Target, a putative flavodoxin from Amygdalobacter: MKVSVAYYSETGNTQELADMLTAALQTEGAEVYETAVSDVDSSEFLDSDLLVFATPATGTEEIDQIEMQAFIDDIASQLSGRKVFLCGTFGWGDGEYMQAWQEAMADLGCQFAHEPFTCLESPDDEAEDKLAEIAKELFRSI

Starting antibody Fv: VH: EVQLVESGGGLVQPGKSLKLSCEASGFNFSIYGMHWVRQAPGRGLESVAYITGLTGKAKYADAVKGRFTVSRDNAKNLLFLQMNILKSEDTAMYYCARLESRHDYWGQGTMVTVSS VL: DIQMTQSPSSLPASLGDRVTINCQASQDIRLELNWYQQKPGKAPKLLIYYANNLADGVPSRFSGSGSGRDSSFTISSLESEDIGSYYCQQLDDPPVTFGPGTKLEIK

Predicted complex (target, then binder):
Amino acid sequence: MKVSVAYYSETGNTQELADMLTAALQTEGAEVYETAVSDVDSSEFLDSDLLVFATPATGTEEIDQIEMQAFIDDIASQLSGRKVFLCGTFGWGDGEYMQAWQEAMADLGCQFAHEPFTCLESPDDEAEDKLAEIAKELFRSI
Amino acid sequence: EVQLVESGGGLVQPGKSLKLSCEASGFNFSIYGMHWVRQAPGRGLESVAYITGLTGKAKYADAVKGRFTVSRDNAKNLLFLQMNILKSEDTAMYYCARLESRHDYWGQGTMVTVSS
Amino acid sequence: DIQMTQSPSSLPASLGDRVTINCQASQDIRLELNWYQQKPGKAPKLLIYYANNLADGVPSRFSGSGSGRDSSFTISSLESEDIGSYYCQQLDDPPVTFGPGTKLEIK
């Protein structure tokens, strides 16, 4: 199984979450292309069985509008029927941004391999354990 | 198409209360945060209140804290602003809005006049 | 709350002029700043999002720049339909807050 992981991170929290998920997927035997969204090669990203997008909530309870939304817009025509997993970190808004994001990705024709995952700020040991379980579940669903 | 329609404005005496409503349609109301924004005649835009979609967390401008309460009924697609202890400074057009980074949705506004 | 200021508060200008409006935030808001136009009797309308991106259907004579605490909004060649008030808005930390506005008038 080949997985692409693109993340946007300002404070390092979402990068830490992406790194944990990547390590968990590699433990299950996946080949992972993990990158900051600013460095992404779209052809390599799209050449995977599972596409993972990770970004924190903004102050308006949206995904990052500078890099992550721009990347999704650039590849939108190629997302129909693709298997995706959404994750990220939040602060004040309790992770509610994820529901609107999931609706937007569904409107692009994405198929969700798993319920999205969010955690408050920096991921802790409980988040790491949950991501390990999610990695096993993703590996079985592909 | 997103539509927002405010109602409940009118003339009210200082110290009294008024409740504004906003009916939303054309989108999944329950997952979007909503804003009340006001504008006094000849003045600028002022955020009044914000409420999150599912959990109903609210934030208020300092000028209205303790007097105004924002609430929502997600089953009926309604946003409310309960305005208590009204002052002449609260005289304004009140807009219901959904304000995102890339998109803005505004109602036509409802006028509140606080005068003796 | 993040306080926003704008200058000038009133701007008389001639058709064809280059017009610039400045906005300052009380703290670093990075690129999380929008610009709105409001014509008399109408609800505001988004023109510029995230400091320097045109909203859908907005003419290219409008532009924005800046980051951090200082941003500016420019009309490269003023047209009669551009008369109205202009507001900056921060969206970095809720509640969103607006600048006090700039009235743009034909002199």

The prefixes H: and L: mark the antibody's heavy and light chains, each numbered sequentially, and unprefixed residues belong to the target. Every structure and binding outcome here was predicted by computer, and none was measured.

The site was largely acidic. Its loops presented E10, E62 and D94 along with G59, T60, Q65, I66 and W92, while helices supplied Q69, D73, E96, Q99, A100 and E103. In the starting design, CDR-H2 lay against W92 and E96, CDR-H1 met the helix running on to E103, and CDR-H3 stretched from E62 to D73. The light chain covered E10, G59, T60 and I66.

Trial 1, H:R102->E/L:Y50->F/L:P94->L, was predicted to bind worse than the starting design. In CDR-H3, the arginine had hydrogen-bonded to Q65, rested against Q69 and formed a salt bridge with D73, whereas glutamate only grazed Q65. Both light-chain replacements kept their predecessors' packing partners, so the charge reversal near D73 was the likeliest cause.

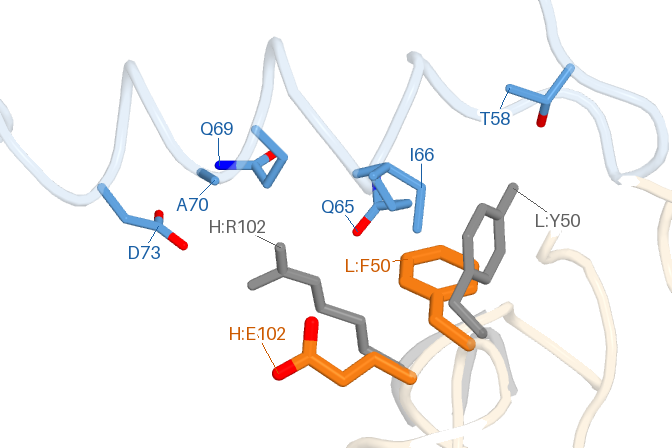
H:R102->E and L:Y50->F near Q65, I66, Q69 and D73, with old side chains in gray, new ones in orange and target residues in blue. Here and below, any dashes link polar atoms that lie close in one sampled model; the discussion ignores those that don't recur across predictions.

Trial 2, H:T55->S/H:E100->Q/L:L91->N, left predicted binding about the same, and the starting design was retained. Serine preserved the hydrogen bonds to E96 but lost threonine's packing. Glutamine removed a negative charge beside E62 while hardly contacting it, and asparagine traded packing on T60 for a hydrogen bond. H:K57 also lost its bond to the W92 backbone. Small gains and losses may have cancelled.

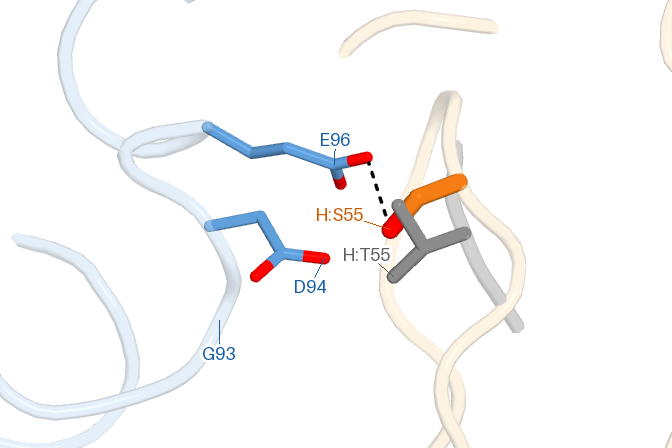
H:T55->S beside G93, D94 and E96.

In trial 3, H:Y32->K/H:R102->T was predicted to bind far worse. The changes removed a CDR-H1 ring that lay against A100 and the arginine that reached D73. The variant could not be placed reliably on the target, so its contacts are unknown, but a short, neutral threonine would be a poor substitute in a salt bridge.

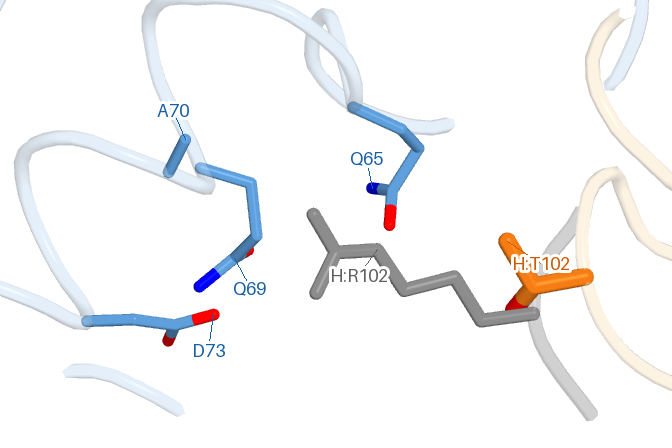
H:R102->T with Q65, Q69, A70 and D73.

Trial 4, H:T55->S/L:E32->H/L:Y50->E, was predicted to bind better and became the best design so far. In CDR-L1, L:E32 had sat close to E10, one negative charge facing another, and histidine replaced that pairing with a hydrogen bond. H:S55 still bonded to E96, and L:E50 packed on I66 but not Q65. H:S101 and H:R102 gave up some hydrogen bonding to E62 and Q65. Relief of repulsion at E10 plausibly outweighed those losses, though it was not tested alone.

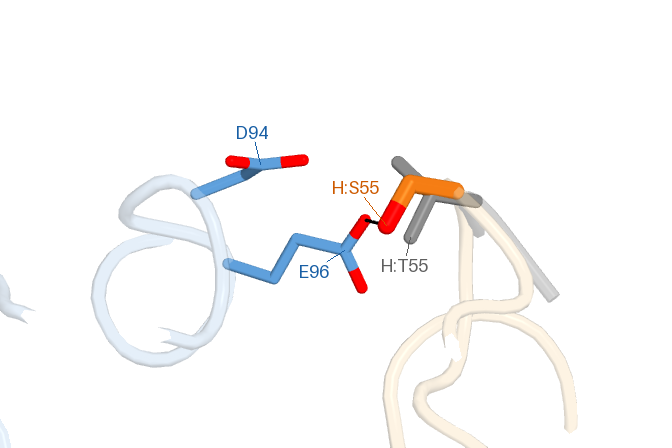
H:T55->S next to D94 and E96.

Trial 5 made H:Y50->N/H:G53->D/L:R30->V, and predicted binding was far worse. Asparagine lost the tyrosine's contact with W92. Aspartate put a negative charge beside E96, where glycine had offered a backbone hydrogen bond, and valine touched E10 without arginine's salt bridge. A new bond from H:T52 to E96 apparently could not compensate for less aromatic packing and a poorer charge match.

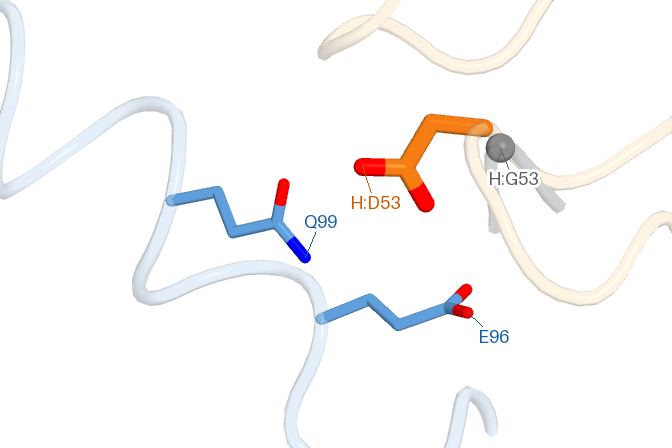
H:G53->D beside E96 and Q99.

For trial 6, H:K57->L/H:K59->P/H:R102->H, the prediction was much worse binding. Both CDR-H2 lysines had lain against W92, with H:K57 also pairing with D94, while H:R102 paired with D73. No dependable structure of the complex emerged. Stripping positive charge from a binder facing an acidic surface was a likely cause, and proline may also have strained the backbone.

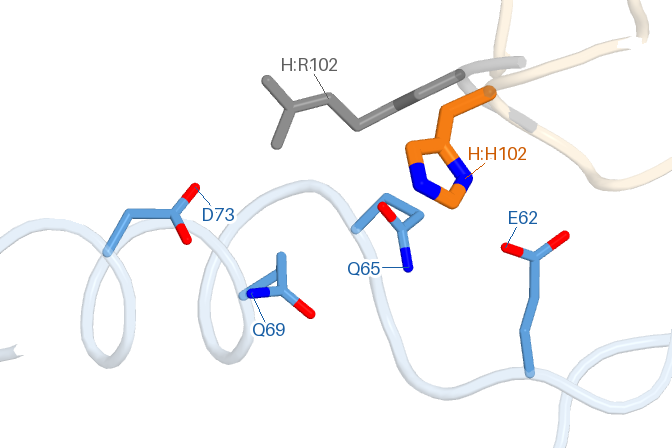
H:R102->H with E62, Q65, Q69 and D73.

Trial 7, H:T52->A/H:L54->I, was predicted to bind worse. Threonine had packed on W92, and leucine had touched Q99 while its backbone bonded to E96. The antibody now sat differently, with alanine brushing T60 and E62 and isoleucine against A100. A smaller side chain at one position and a branch next to the backbone at the other may have unseated CDR-H2.

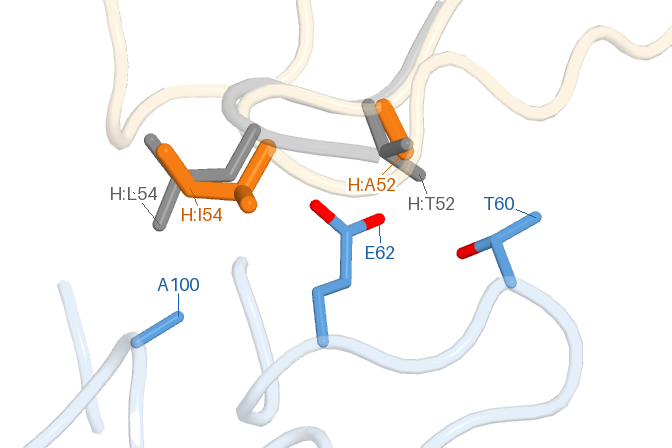
H:L54->I and H:T52->A near T60, E62 and A100, with the old binder laid onto the new pose.

With H:L54->Q/H:D104->S, trial 8 was predicted to bind better, and both changes were carried forward. Glutamine kept the backbone hydrogen bond to E96 and packed against that residue instead of Q99. H:R102 regained its bonds to Q65 and its contact with Q69. Position H:104 made no lasting target contact before or after, so any contribution was presumably indirect, through the shape of CDR-H3 or reduced negative charge.

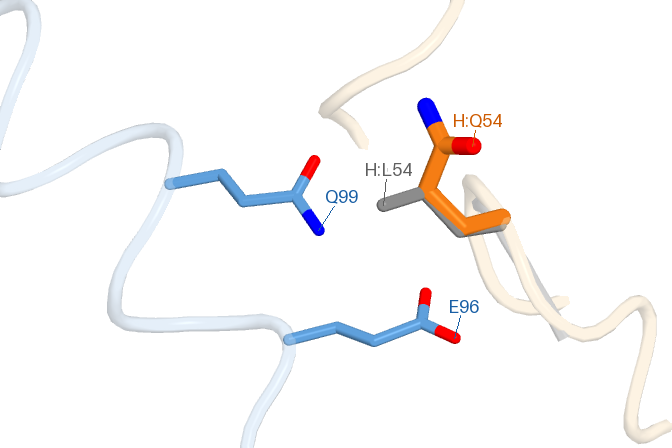
H:L54->Q beside E96 and Q99.

Predicted binding was far worse in trial 9, H:T52->S/H:S55->D. The first change trimmed a methyl group from a residue touching W92. The second put a carboxylate where serine had hydrogen-bonded to E96, with D94 nearby. The complex could not be modelled with confidence, but repulsion among these acids was a reasonable suspect.

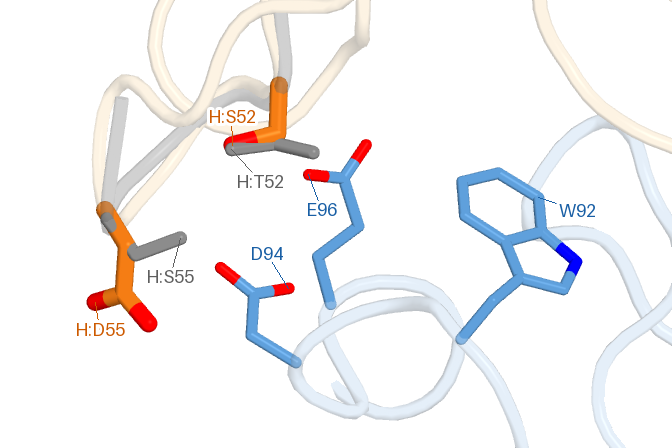
H:S55->D and H:T52->S with W92, D94 and E96.

Trial 10 combined H:I31->G/H:T52->Y/H:S55->N and was predicted to bind far worse. Glycine removed the CDR-H1 side chain that spanned Q99, A100 and E103. Tyrosine added a large ring beside W92, and asparagine replaced the small hydroxyl partner of E96. With no trustworthy placement of the antibody, lost packing and crowding both remained possible explanations.

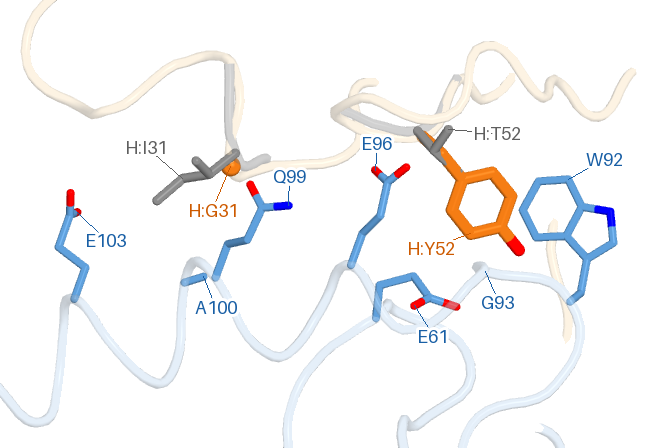
H:T52->Y and H:I31->G near E61, W92, E96, Q99, A100 and E103, with the variant laid onto the earlier design's pose.

The changes in trial 11, H:Y50->S/H:K57->I/H:K59->R, gave much worse predicted binding. All three original residues had packed on W92. Serine no longer reached the target, and arginine only skimmed the tryptophan. Isoleucine touched G93 but lost both the bond to the W92 backbone and the salt bridge to D94. H:R102 also loosened its hold on Q65 and Q69. The result suggested that enclosing W92 mattered, with lysine's long carbon chain contributing alongside its charge.

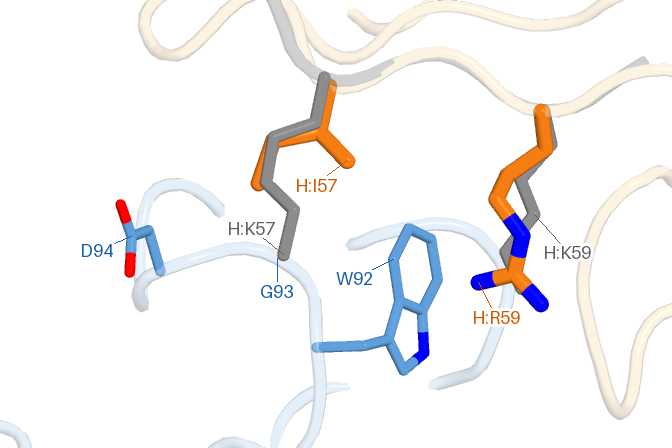
H:K57->I and H:K59->R around W92, G93 and D94.

Trial 12, H:T52->E/H:Q54->H, was predicted to bind far worse. Glutamate brought negative charge to a position touching W92 and close to E96, while histidine replaced the flexible glutamine lying against E96. The binding arrangement was too uncertain to show new contacts, though an acid in these surroundings would be expected to fit poorly.

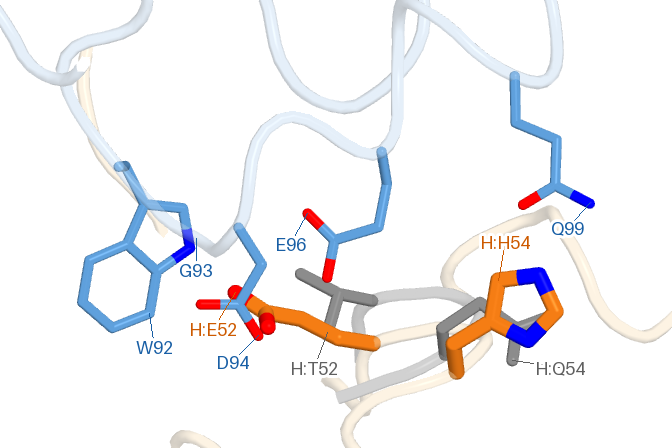
H:T52->E and H:Q54->H with W92, G93, D94, E96 and Q99.

In trial 13, H:I31->F/H:L99->R produced far worse predicted binding. Isoleucine had fitted against Q99, A100 and E103, while the CDR-H3 leucine had only a slight contact with T60. No reliable complex was obtained, and either larger side chain might have been hard to accommodate. Adding positive charge was evidently not enough in itself.

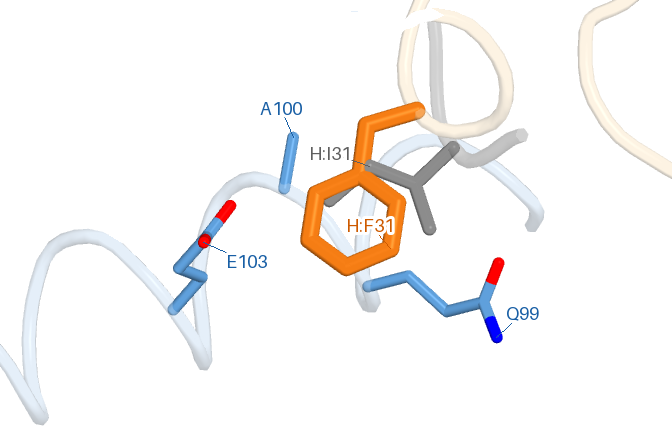
H:I31->F against Q99, A100 and E103.

Trial 14, H:T52->L/L:D92->H/L:D93->E, was predicted to bind better and became the best design so far. Threonine had packed only on W92, whereas leucine also reached E61, G93 and E96, and nearby H:Q54 gained contact with Q99. The new CDR-L3 residues merely grazed G59. Better filling of the space beside W92 was the most direct explanation, although removing the charge at L:92 may have helped.

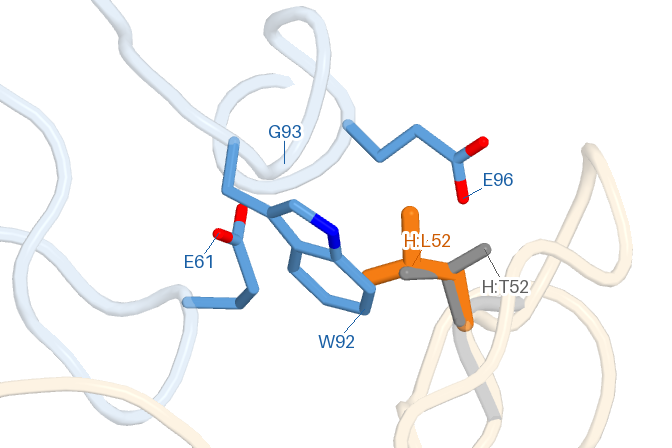
H:T52->L among E61, W92, G93 and E96.

Trial 15 introduced H:E100->Q/L:E50->Y/L:H92->L and was predicted to bind worse. Glutamine stayed against E62 without the like charge, and leucine remained marginal at G59. Tyrosine touched I66 but lost the contact that glutamate by now made with Q65. H:S101 gained a bond to E62, and the light chain added packing on E10 and I66, but H:R102 lost its bonds to Q65 and its contact with Q69. That disturbance may have outweighed the gains.

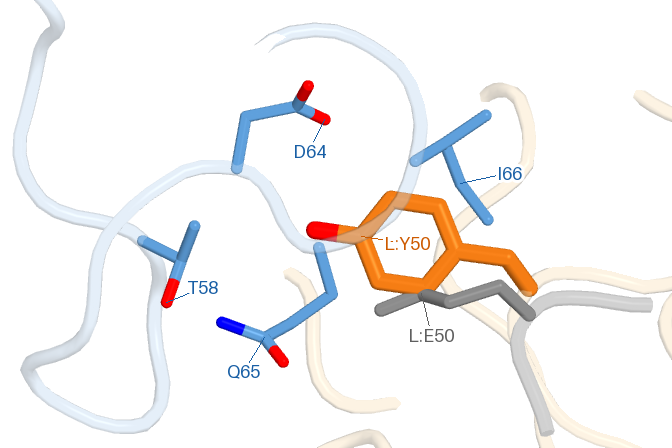
L:E50->Y near T58, D64, Q65 and I66.

Worse binding was predicted for trial 16, H:Q54->L/L:H32->Y/L:E50->Y. Leucine kept the packing on E96 and Q99 and the backbone bond to E96, but could not reproduce glutamine's hydrogen bond to Q99. The tyrosines preserved contacts with E10, Q65 and I66. H:S101 gained a bond to E62 but came off Q65, and H:R102 came off Q69. These modest shifts did not single out a cause.

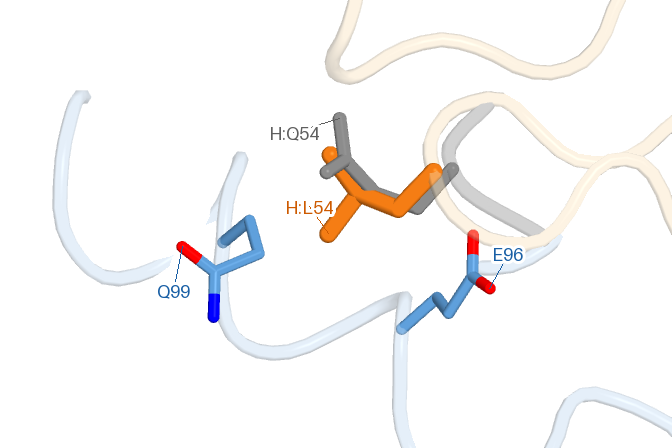
H:Q54->L beside E96 and Q99.

Trial 17, H:Y50->F/H:L52->N/H:G53->A, was predicted to bind far worse. Phenylalanine still packed on W92, but asparagine exchanged leucine's broad packing for a hydrogen bond to E96, and alanine lost glycine's backbone bond to that residue. H:Q54 stopped packing on E96, and the contacts of H:R102 with Q65 and Q69 thinned. The loop appeared to need both nonpolar filling at H:52 and a close backbone approach at H:53.

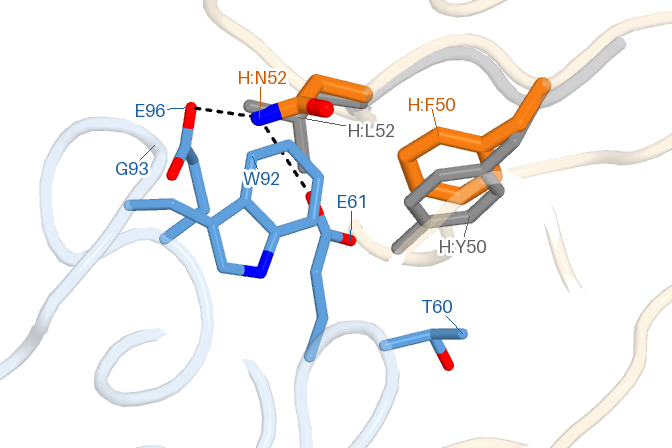
H:L52->N and H:Y50->F with T60, E61, W92, G93 and E96.

The best design overall came from trial 14 and was predicted to bind far better than the start, with a confidently modelled interface. It carried H:T52->L/H:L54->Q/H:T55->S/H:D104->S/L:E32->H/L:Y50->E/L:D92->H/L:D93->E.

Final antibody Fv: VH: EVQLVESGGGLVQPGKSLKLSCEASGFNFSIYGMHWVRQAPGRGLESVAYILGQSGKAKYADAVKGRFTVSRDNAKNLLFLQMNILKSEDTAMYYCARLESRHSYWGQGTMVTVSS VL: DIQMTQSPSSLPASLGDRVTINCQASQDIRLHLNWYQQKPGKAPKLLIYEANNLADGVPSRFSGSGSGRDSSFTISSLESEDIGSYYCQQLHEPPVTFGPGTKLEIK

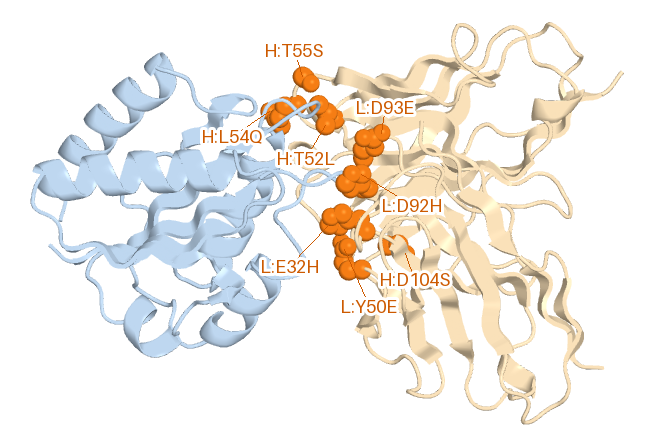
The whole final complex, with the target pale blue, the binder pale orange and side chains that differ from the start as orange spheres.

Because changes always came in groups, the preferences at individual positions are inferences. The predictions favored a CDR-H2 fitted closely around W92 and E96. For W92, that meant an aromatic ring at H:50, a medium-sized nonpolar leucine at H:52, and lysines at H:57 and H:59. For E96, it meant glycine at H:53, glutamine at H:54, which also bonded to Q99, and a small hydroxyl side chain at H:55. Beside this loop, isoleucine at H:31 and tyrosine at H:32 covered the helix around A100.

Elsewhere, the predictions favored long, positive side chains aimed at particular acids: H:R102 at D73, H:K57 at D94 and L:R30 at E10. Histidine at L:32 suited E10 as a hydrogen-bonding partner. Negative charge was not excluded everywhere, since the best design had glutamate at L:50, against Q65 and I66, and at H:100, beside E62. The changes to avoid, on these predictions, were acids at H:52, H:53 or H:55, replacement of H:R102, much smaller or bulkier residues at H:31, and loss of the packing around W92.